Mutating a minibinder against a Kribbella DUF6817 protein

The target is a DUF6817 domain-containing protein from Kribbella, or possibly one domain of it.

Target sequence: MSTFEDLGSLLLVRGADELDHAGGTLYVHLHRVAKRLSSLGASDTLVLAGLAHAAYGTDGFPTHLFDWQHERPVLEAVVGPEAEQLVYRYGACERETTWRDLAEHHTVTDRFTGTSEELSTSELRDFVDLTIVNELDVLDHAPALEPKLRPYLQELVPRWRSLASPSVLADAQRVLGF

Starting binder: SEEEEEIQELIEEAMEIVLEVIEEIEEELGAELEIVQLEVFAKGNEVFIFLRLRIKGKNKILRVRARAKRENGKRVIDIEVTYPDGSEREIKR

Co-folded model of the target and the binder:
Amino acid sequence: MSTFEDLGSLLLVRGADELDHAGGTLYVHLHRVAKRLSSLGASDTLVLAGLAHAAYGTDGFPTHLFDWQHERPVLEAVVGPEAEQLVYRYGACERETTWRDLAEHHTVTDRFTGTSEELSTSELRDFVDLTIVNELDVLDHAPALEPKLRPYLQELVPRWRSLASPSVLADAQRVLGF
Amino acid sequence: SEEEEEIQELIEEAMEIVLEVIEEIEEELGAELEIVQLEVFAKGNEVFIFLRLRIKGKNKILRVRARAKRENGKRVIDIEVTYPDGSEREIKR
């Protein structure tokens, strides 16, 4: 609770409410993702990572709140090493090489460094749970583009059936209809 | 606020126009496109949309970058499409 509030304050200092997103500001989006993860039974670590998941940007989109080269200690001091590692991993993930084969190779390619990391079972679950919940939020708040986004998610998420937590998978099945 | 409502309307309008452009590209290519990544943000009175589109059934990616704003009460959107071979196309709506 206190850590969650401290993280929210840090995100505001970094301008998360000054960037508009679909369905409100980036700050509002980040809170929706975190609250959805919490409602699905996610650990505190995963919920914090959800709130901060855009900290280092995402593959193909240059907007970020923290410099991954110099400011990882700033985020880590607030959320702890496990949540920060997940946030880093999410932002650093090279999507084209990672998502398709994740269930087979258990490996995330880091676009910042060009290296790859094999994830443990729990790390894979957290990464996949965060990814699915974020993509469902994007789908929910981009209705004009939903017809082109839903088919991709309907193909992708079932490939991760063995990785995702049961509650996140059930939420995705309900929203996507697979 | 009224400013927040105006930017959200511009975001929604820009997404609708981007869909129309996606459909035009699909007709041009004779192939279906899927959004595999969508990023949206706005700063000031400008909206930016970044997309990665996959040609269905293939490992070929198009990128779309859209920039929308209002000028004299009229919405203007500039769209840049990058095809898998690296060629670029500019569209204004």

All structures and binding effects described here come from calculation, not from experiment.

Round 1 puts Q8T, L19F, F41W and R54H into the starting binder, which is the initial template, and predicted binding is far weaker. In the template, binder Gln8 hydrogen bonds to the backbone of target His21, Gly23 and Gly24, while binder Leu19, Phe41 and Arg54 meet target Lys148, Phe61 and Glu155, respectively. Threonine may be too short to replace that glutamine, but the variant cannot be placed reliably and no single mutation can be blamed.

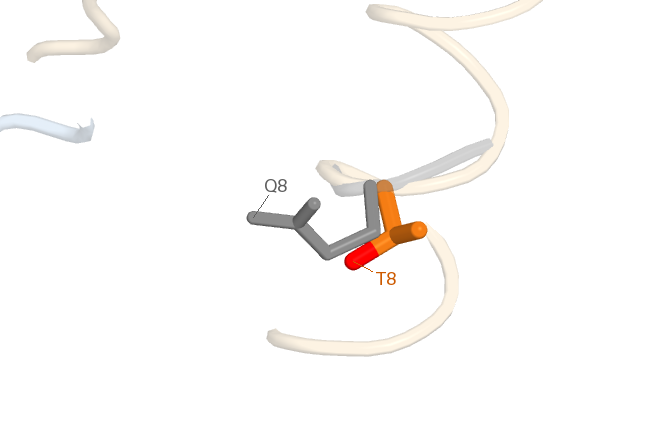
Close-up of Q8T, with the old side chain in gray, the new one in orange and target residues, wherever they are drawn, in blue. Here and below, any dashes link polar atoms that lie close in one sampled model; some don't hold up in repeat predictions, and the text doesn't count them.

Round 2 tries Q37W alone, which scores far below the template. The tryptophan keeps binder Gln37's hydrogen bond to the backbone of target Asp59 and also presses against target Asp59, Gly60 and Arg95. The contacts show no obvious loss, though a bulky ring may fit poorly in this polar spot.

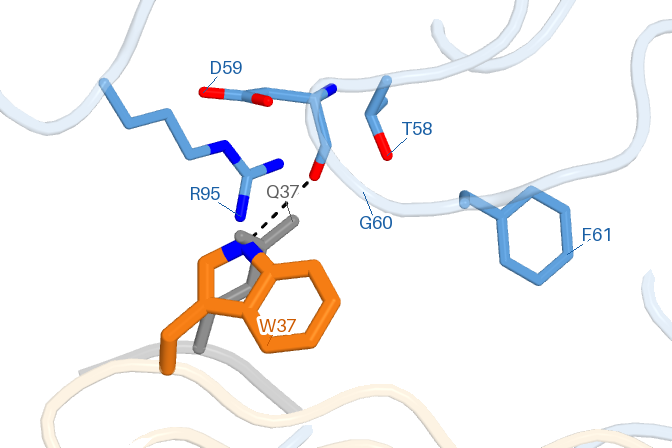
Q37W with target Thr58, Asp59, Gly60, Phe61 and Arg95.

Round 3 combines Q8E, L33Q and E39L, and the predicted effect is strongly negative. No dependable binding mode emerges. Binder Leu33 only grazes target Lys148 in the template, so the other mutations are likelier causes: Glu8 lacks glutamine's amide donor, and Leu39 cannot reproduce Glu39's hydrogen bond to target Thr58.

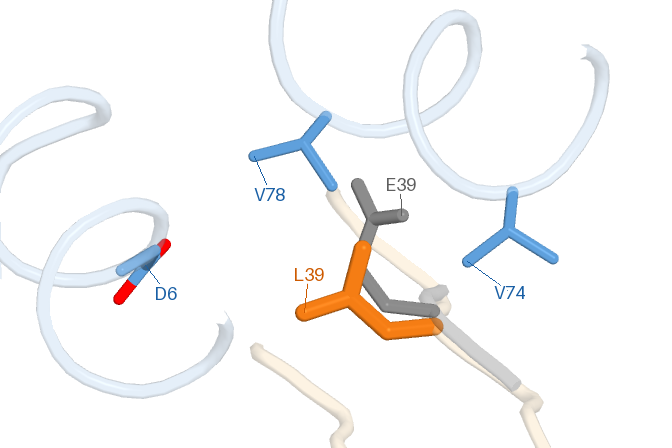
E39L with target Asp6, Val74 and Val78, the old binder overlaid on the new pose.

In round 4, E16L, V40N and R52Y are heavily disfavored by the calculation. The new pose is uncertain. In the template, binder Glu16 and Val40 make only glancing contact, whereas Arg52 forms a salt bridge with target Asp59. Losing that charge pair is a plausible cause, though it is not tested separately.

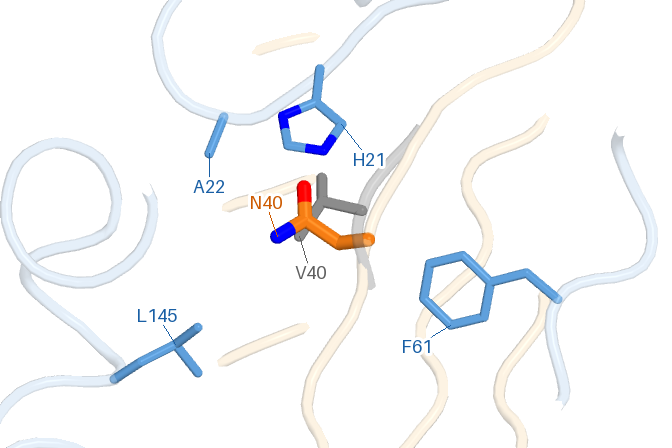
V40N with target His21, Ala22, Phe61 and Leu145.

Round 5 makes L38F, and predicted affinity is lower. Binder Leu38 nestles against target Val138 and Leu145, and phenylalanine keeps both while reaching target Ala142. Since the extra contact does not pay, this hydrophobic patch may suit leucine's shape better than a rigid ring. Binder Arg54 also ends up near target Arg100, a possible source of repulsion.

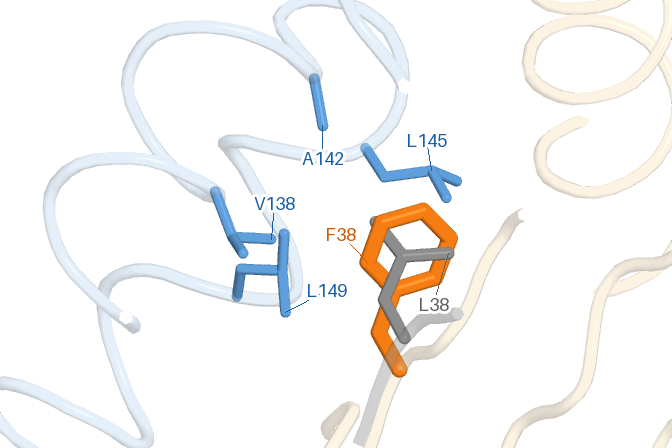
L38F with target Val138, Ala142, Leu145 and Leu149.

Round 6 brings V36L, F41G and A42K, which together score far below the template. The complex is too uncertain to interpret. All three sit on the binder's first strand, where Val36 touches target Tyr152, Phe41 lies against target Phe61, and Ala42 makes a main-chain hydrogen bond with target Asp20. Glycine removes the aromatic ring and may also loosen the strand.

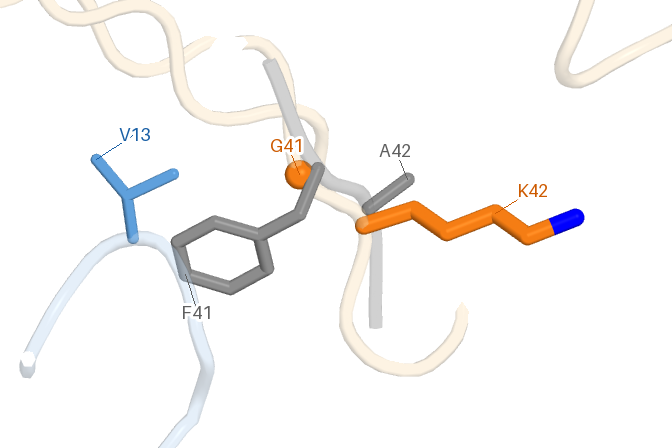
F41G and A42K with target Val13, the old binder overlaid on the new pose.

Round 7 tests I35E, and predicted binding is much weaker. Binder Ile35 sits among target Leu145, Lys148 and Leu149, with its backbone hydrogen bonded to that of Lys148. The glutamate variant finds no convincing placement, probably because burying a charge against this largely nonpolar surface is costly.

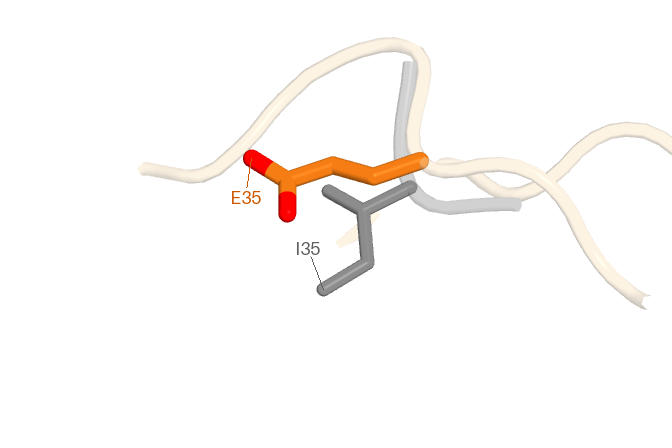
Close-up of I35E, the old binder overlaid on the new pose.

Round 8 is E39Q, which scores about level with the template and is not kept. The hydrogen bond to target Thr58 gives way to one with the backbone of target Asp59, and contact with target Phe61 extends to Gly60. A neutral polar group seems able to stand in for the charge. Binder Arg54 again approaches target Arg100, so that proximity alone is unlikely to explain round 5.

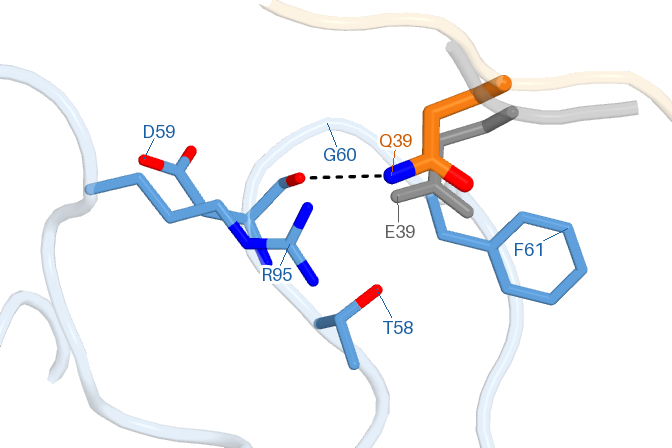
E39Q with target Thr58, Asp59, Gly60, Phe61 and Arg95.

Round 9 makes R54K, leaving predicted affinity essentially unchanged and the template as it is. Arg54, on the binder's second strand, forms a salt bridge with target Glu155, while lysine holds no lasting contact. That bridge apparently contributes little.

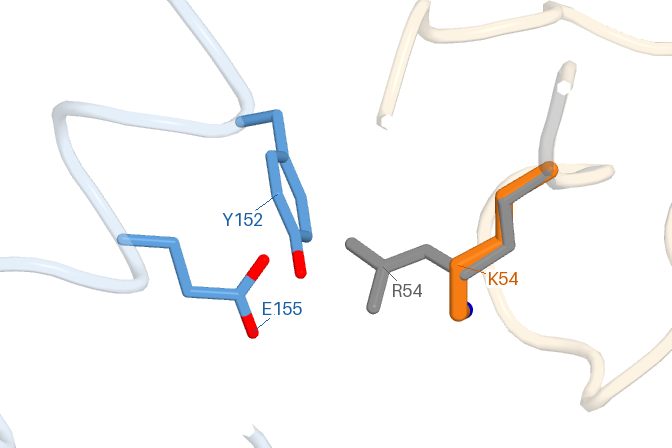
R54K with target Tyr152 and Glu155.

In round 10, E26Q has a negative predicted effect. Glu26, on the binder's first helix, forms a salt bridge with target Lys148, and glutamine reduces this to a neutral hydrogen bond. The two side chains are nearly the same size, which suggests that here the charge itself matters.

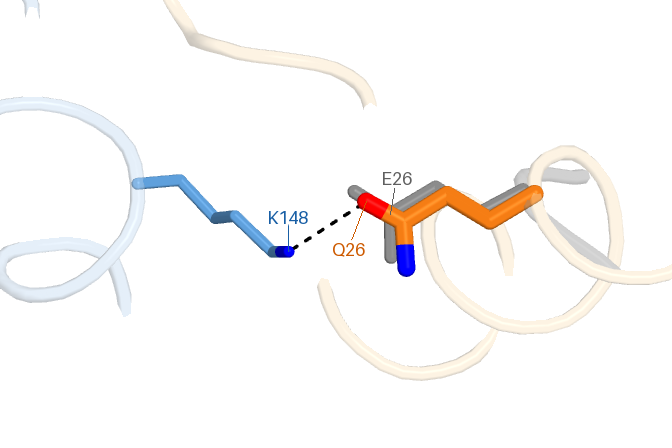
E26Q with target Lys148.

Round 11 tries V36M, which scores above the template and replaces it. Both side chains lean on target Tyr152, so no new partner explains the gain. The longer, more flexible methionine may simply fit the aromatic ring more closely.

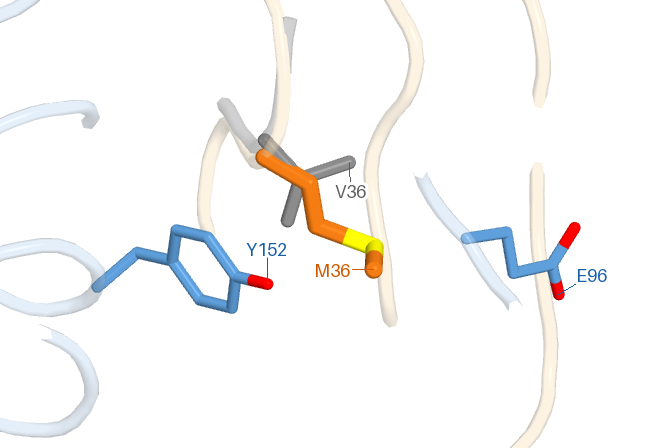
V36M with target Glu96 and Tyr152.

Round 12 applies L19E, M36V and R54K, and predicted affinity is far lower. Binder residue 19 shifts from target Lys148 to Leu145, Lys54 gives up the arginine's contacts with target Tyr152 and Glu155, and Gln8 no longer fits snugly against target Gly23. M36V undoes the previous gain, while R54K is neutral on the starting binder. A carboxylate beside nonpolar target Leu145 plausibly adds to the loss.

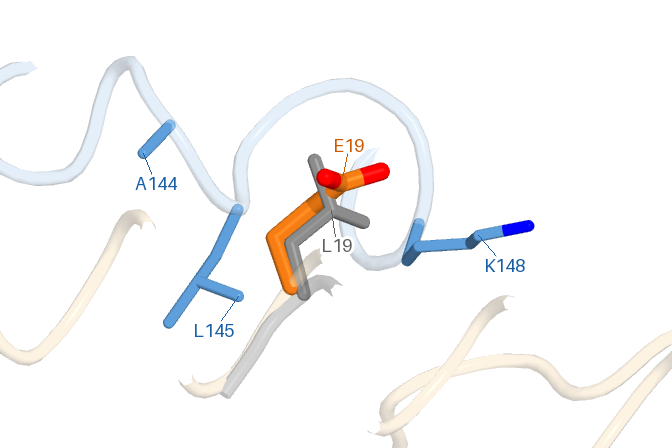
L19E with target Ala144, Leu145 and Lys148.

Round 13 combines L38S, E39D, L51I and N59Y, a set the calculation strongly disfavors. Binder Ser38 no longer reaches target Val138, and Asp39 lacks the salt bridge that Glu39 makes with target Arg95 in this template. Binder Ile51 loses a faint touch on target Leu145, and Tyr59 settles against target Arg100. Binder Met15 also leaves target Ala142. Shortening residues 38 and 39 is a reasonable, unproven explanation.

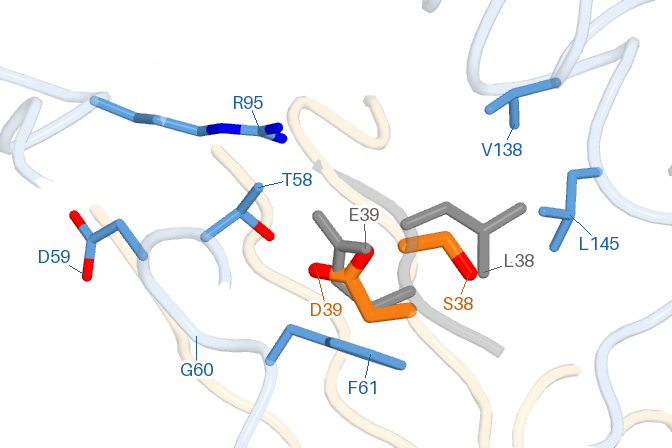
E39D and L38S with target Thr58, Phe61, Arg95, Val138 and Leu145.

With Q37H, L38F and R52M in round 14, predicted binding is much weaker. Binder His37 hydrogen bonds to target Arg95 instead of the Asp59 backbone, and Met52 rests against that same arginine, giving up the salt bridge to Asp59. Phe38 repeats a mutation already disfavored alone. Binder Arg63 picks up target Asp59 and binder Val40 closes in on target His21 and Ala22, evidently without compensating.

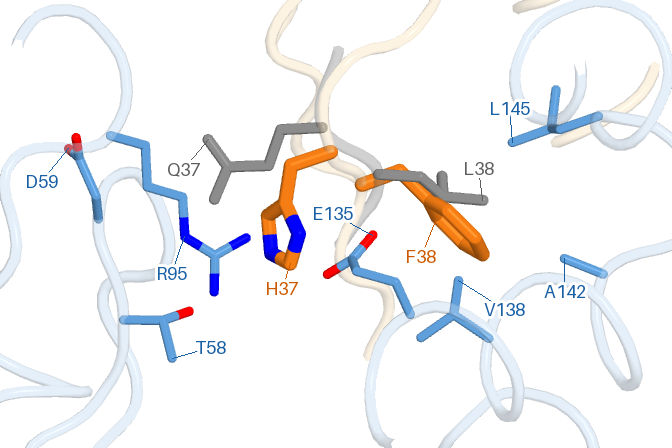
Q37H and L38F with target Asp59, Arg95, Val138, Ala142 and Leu145.

Round 15 introduces Q37K, V40K and A42R, and the variant falls far below the template. Its position on the target is unresolved. In the template, binder Gln37 lies against target Arg95, so a lysine there may be repelled, although the other added positive charges could contribute too.

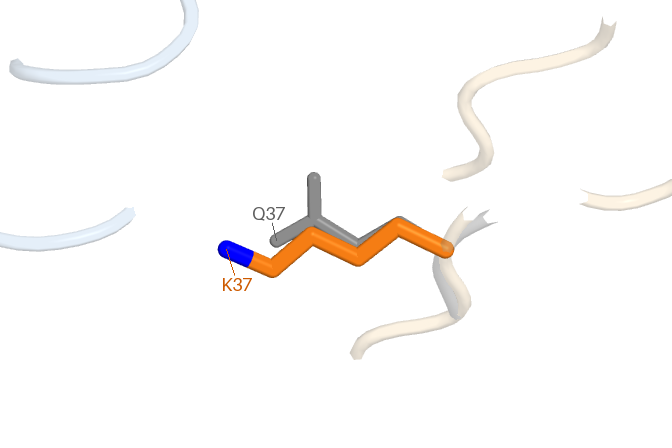
Close-up of Q37K, the old binder overlaid on the new pose.

Round 16 makes E4R, L19Y and F41W. The predicted effect is positive, and all three enter the template. Binder Arg4 forms a salt bridge with target Asp20, where Glu4 has no stable partner. Binder Tyr19 spreads beyond target Lys148 to Leu145 and Pro147, and Trp41 retains contact with target Phe61 and Pro62. The new charge pair and the broader rings could each help, but their shares cannot be separated. F41W also appears in round 1, so a disfavored set does not condemn all its members.

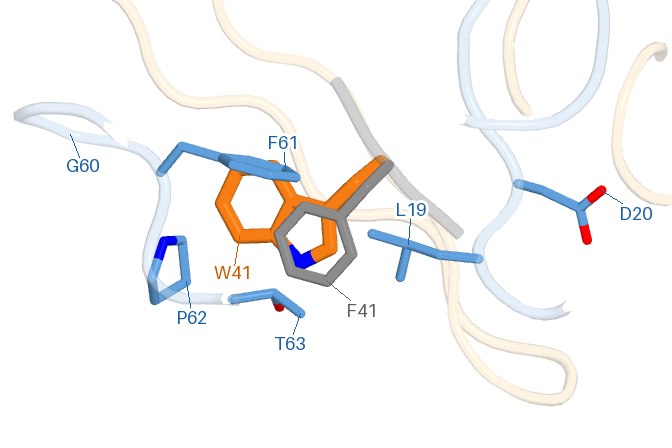
F41W with target Leu19, Asp20, Gly60, Phe61, Pro62 and Thr63.

Round 17 combines E34M, M36T, Q37N and A42G, and predicted affinity is higher, making this the template. Binder Met34 removes a negative charge near target Glu155 and touches target Tyr152 as well as Pro151. Binder Asn37 keeps the bond to the target Asp59 backbone and adds one to Arg95. Binder Thr36 still meets target Tyr152, and Gly42 preserves the main-chain bond with target Asp20. Elsewhere, binder Glu39 regains its bond to target Thr58, while Tyr19 slips off target Leu145. Relieved repulsion and added hydrogen bonds may outweigh such losses, but the credit belongs to the set.

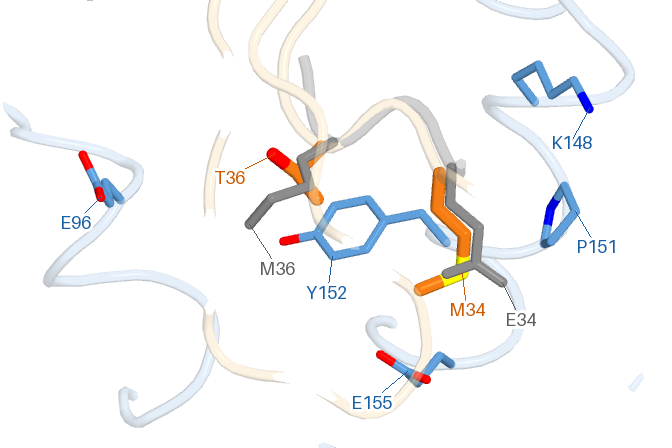
E34M and M36T with target Glu96, Lys148, Pro151, Tyr152 and Glu155.

Round 18 tries I35W, T36I and I61R, and predicted binding is far weaker. Binder Trp35 reaches target Tyr152 but loses the main-chain bond to target Lys148. Binder Ile22 also parts from Lys148, and Met34 from target Pro151 and Tyr152. This is not offset by binder Ile36 touching target Glu96 and making a backbone hydrogen bond with Tyr152, or by binder Arg61 forming a salt bridge with Glu96. The large indole may be prying the strand away.

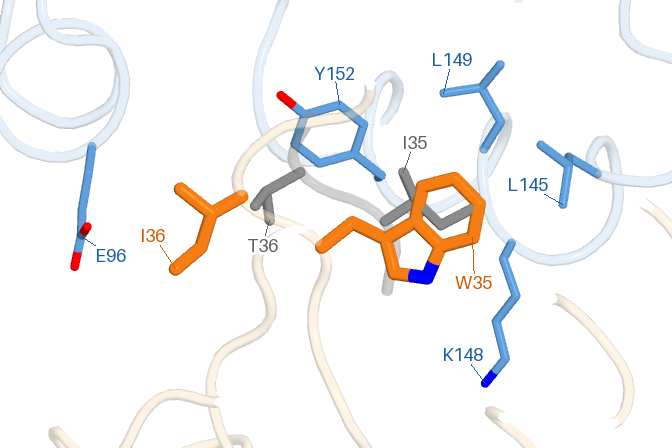
I35W and T36I with target Glu96, Leu145, Lys148, Leu149 and Tyr152.

The best design overall is the round 17 template, carrying E4R, L19Y, E34M, V36T, Q37N, F41W and A42G relative to the start. It scores far above the starting binder, and its interface is predicted with confidence.

Final binder: SEEREEIQELIEEAMEIVYEVIEEIEEELGAELMITNLEVWGKGNEVFIFLRLRIKGKNKILRVRARAKRENGKRVIDIEVTYPDGSEREIKR

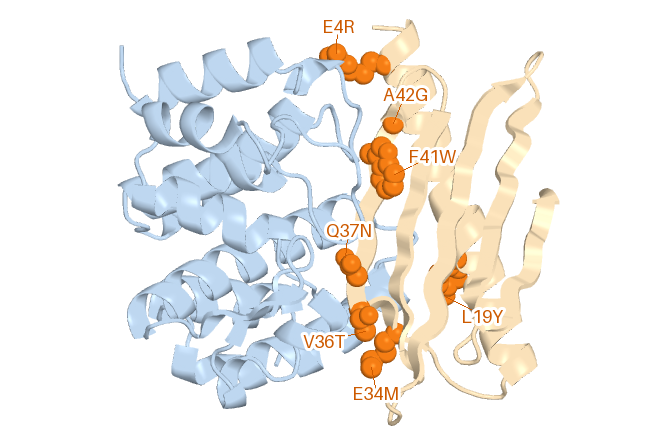
The whole final complex, with the target in pale blue, the binder in pale orange and side chains that differ from the start as orange spheres.

The predictions favor a binder whose first helix and first strand cover the target surface from Val138 to Tyr152 with mostly nonpolar side chains. Binder Ile35 and Leu38 appear best kept aliphatic and medium-sized, supported by Met15, Tyr19, Ile22 and an uncharged Met34. At binder position 36, facing target Tyr152, methionine is favored over valine, and threonine is accommodated in combination. Binder position 41 seems to call for an aromatic ring against target Phe61 and Pro62.

Among polar contacts, the predictions favor a negative charge at binder position 26 for target Lys148, an amide at 37 near target Asp59 and Arg95, and glutamate or glutamine at 39. The favored designs all retain binder Gln8, Arg52 and the main-chain bonds to target Asp20 and Lys148, although none is tested in isolation. Binder Arg54's salt bridge looks dispensable, and Arg4's is not evident in the final complex. The changes to avoid are a negative charge at 35, a bulky ring at 37 or 38, and loss of the charge at 26. On weaker evidence from combined mutations, the calculation also disfavors tryptophan at 35, an acid at 19, lysine at 37 and shortened side chains at 38, 39 or 41.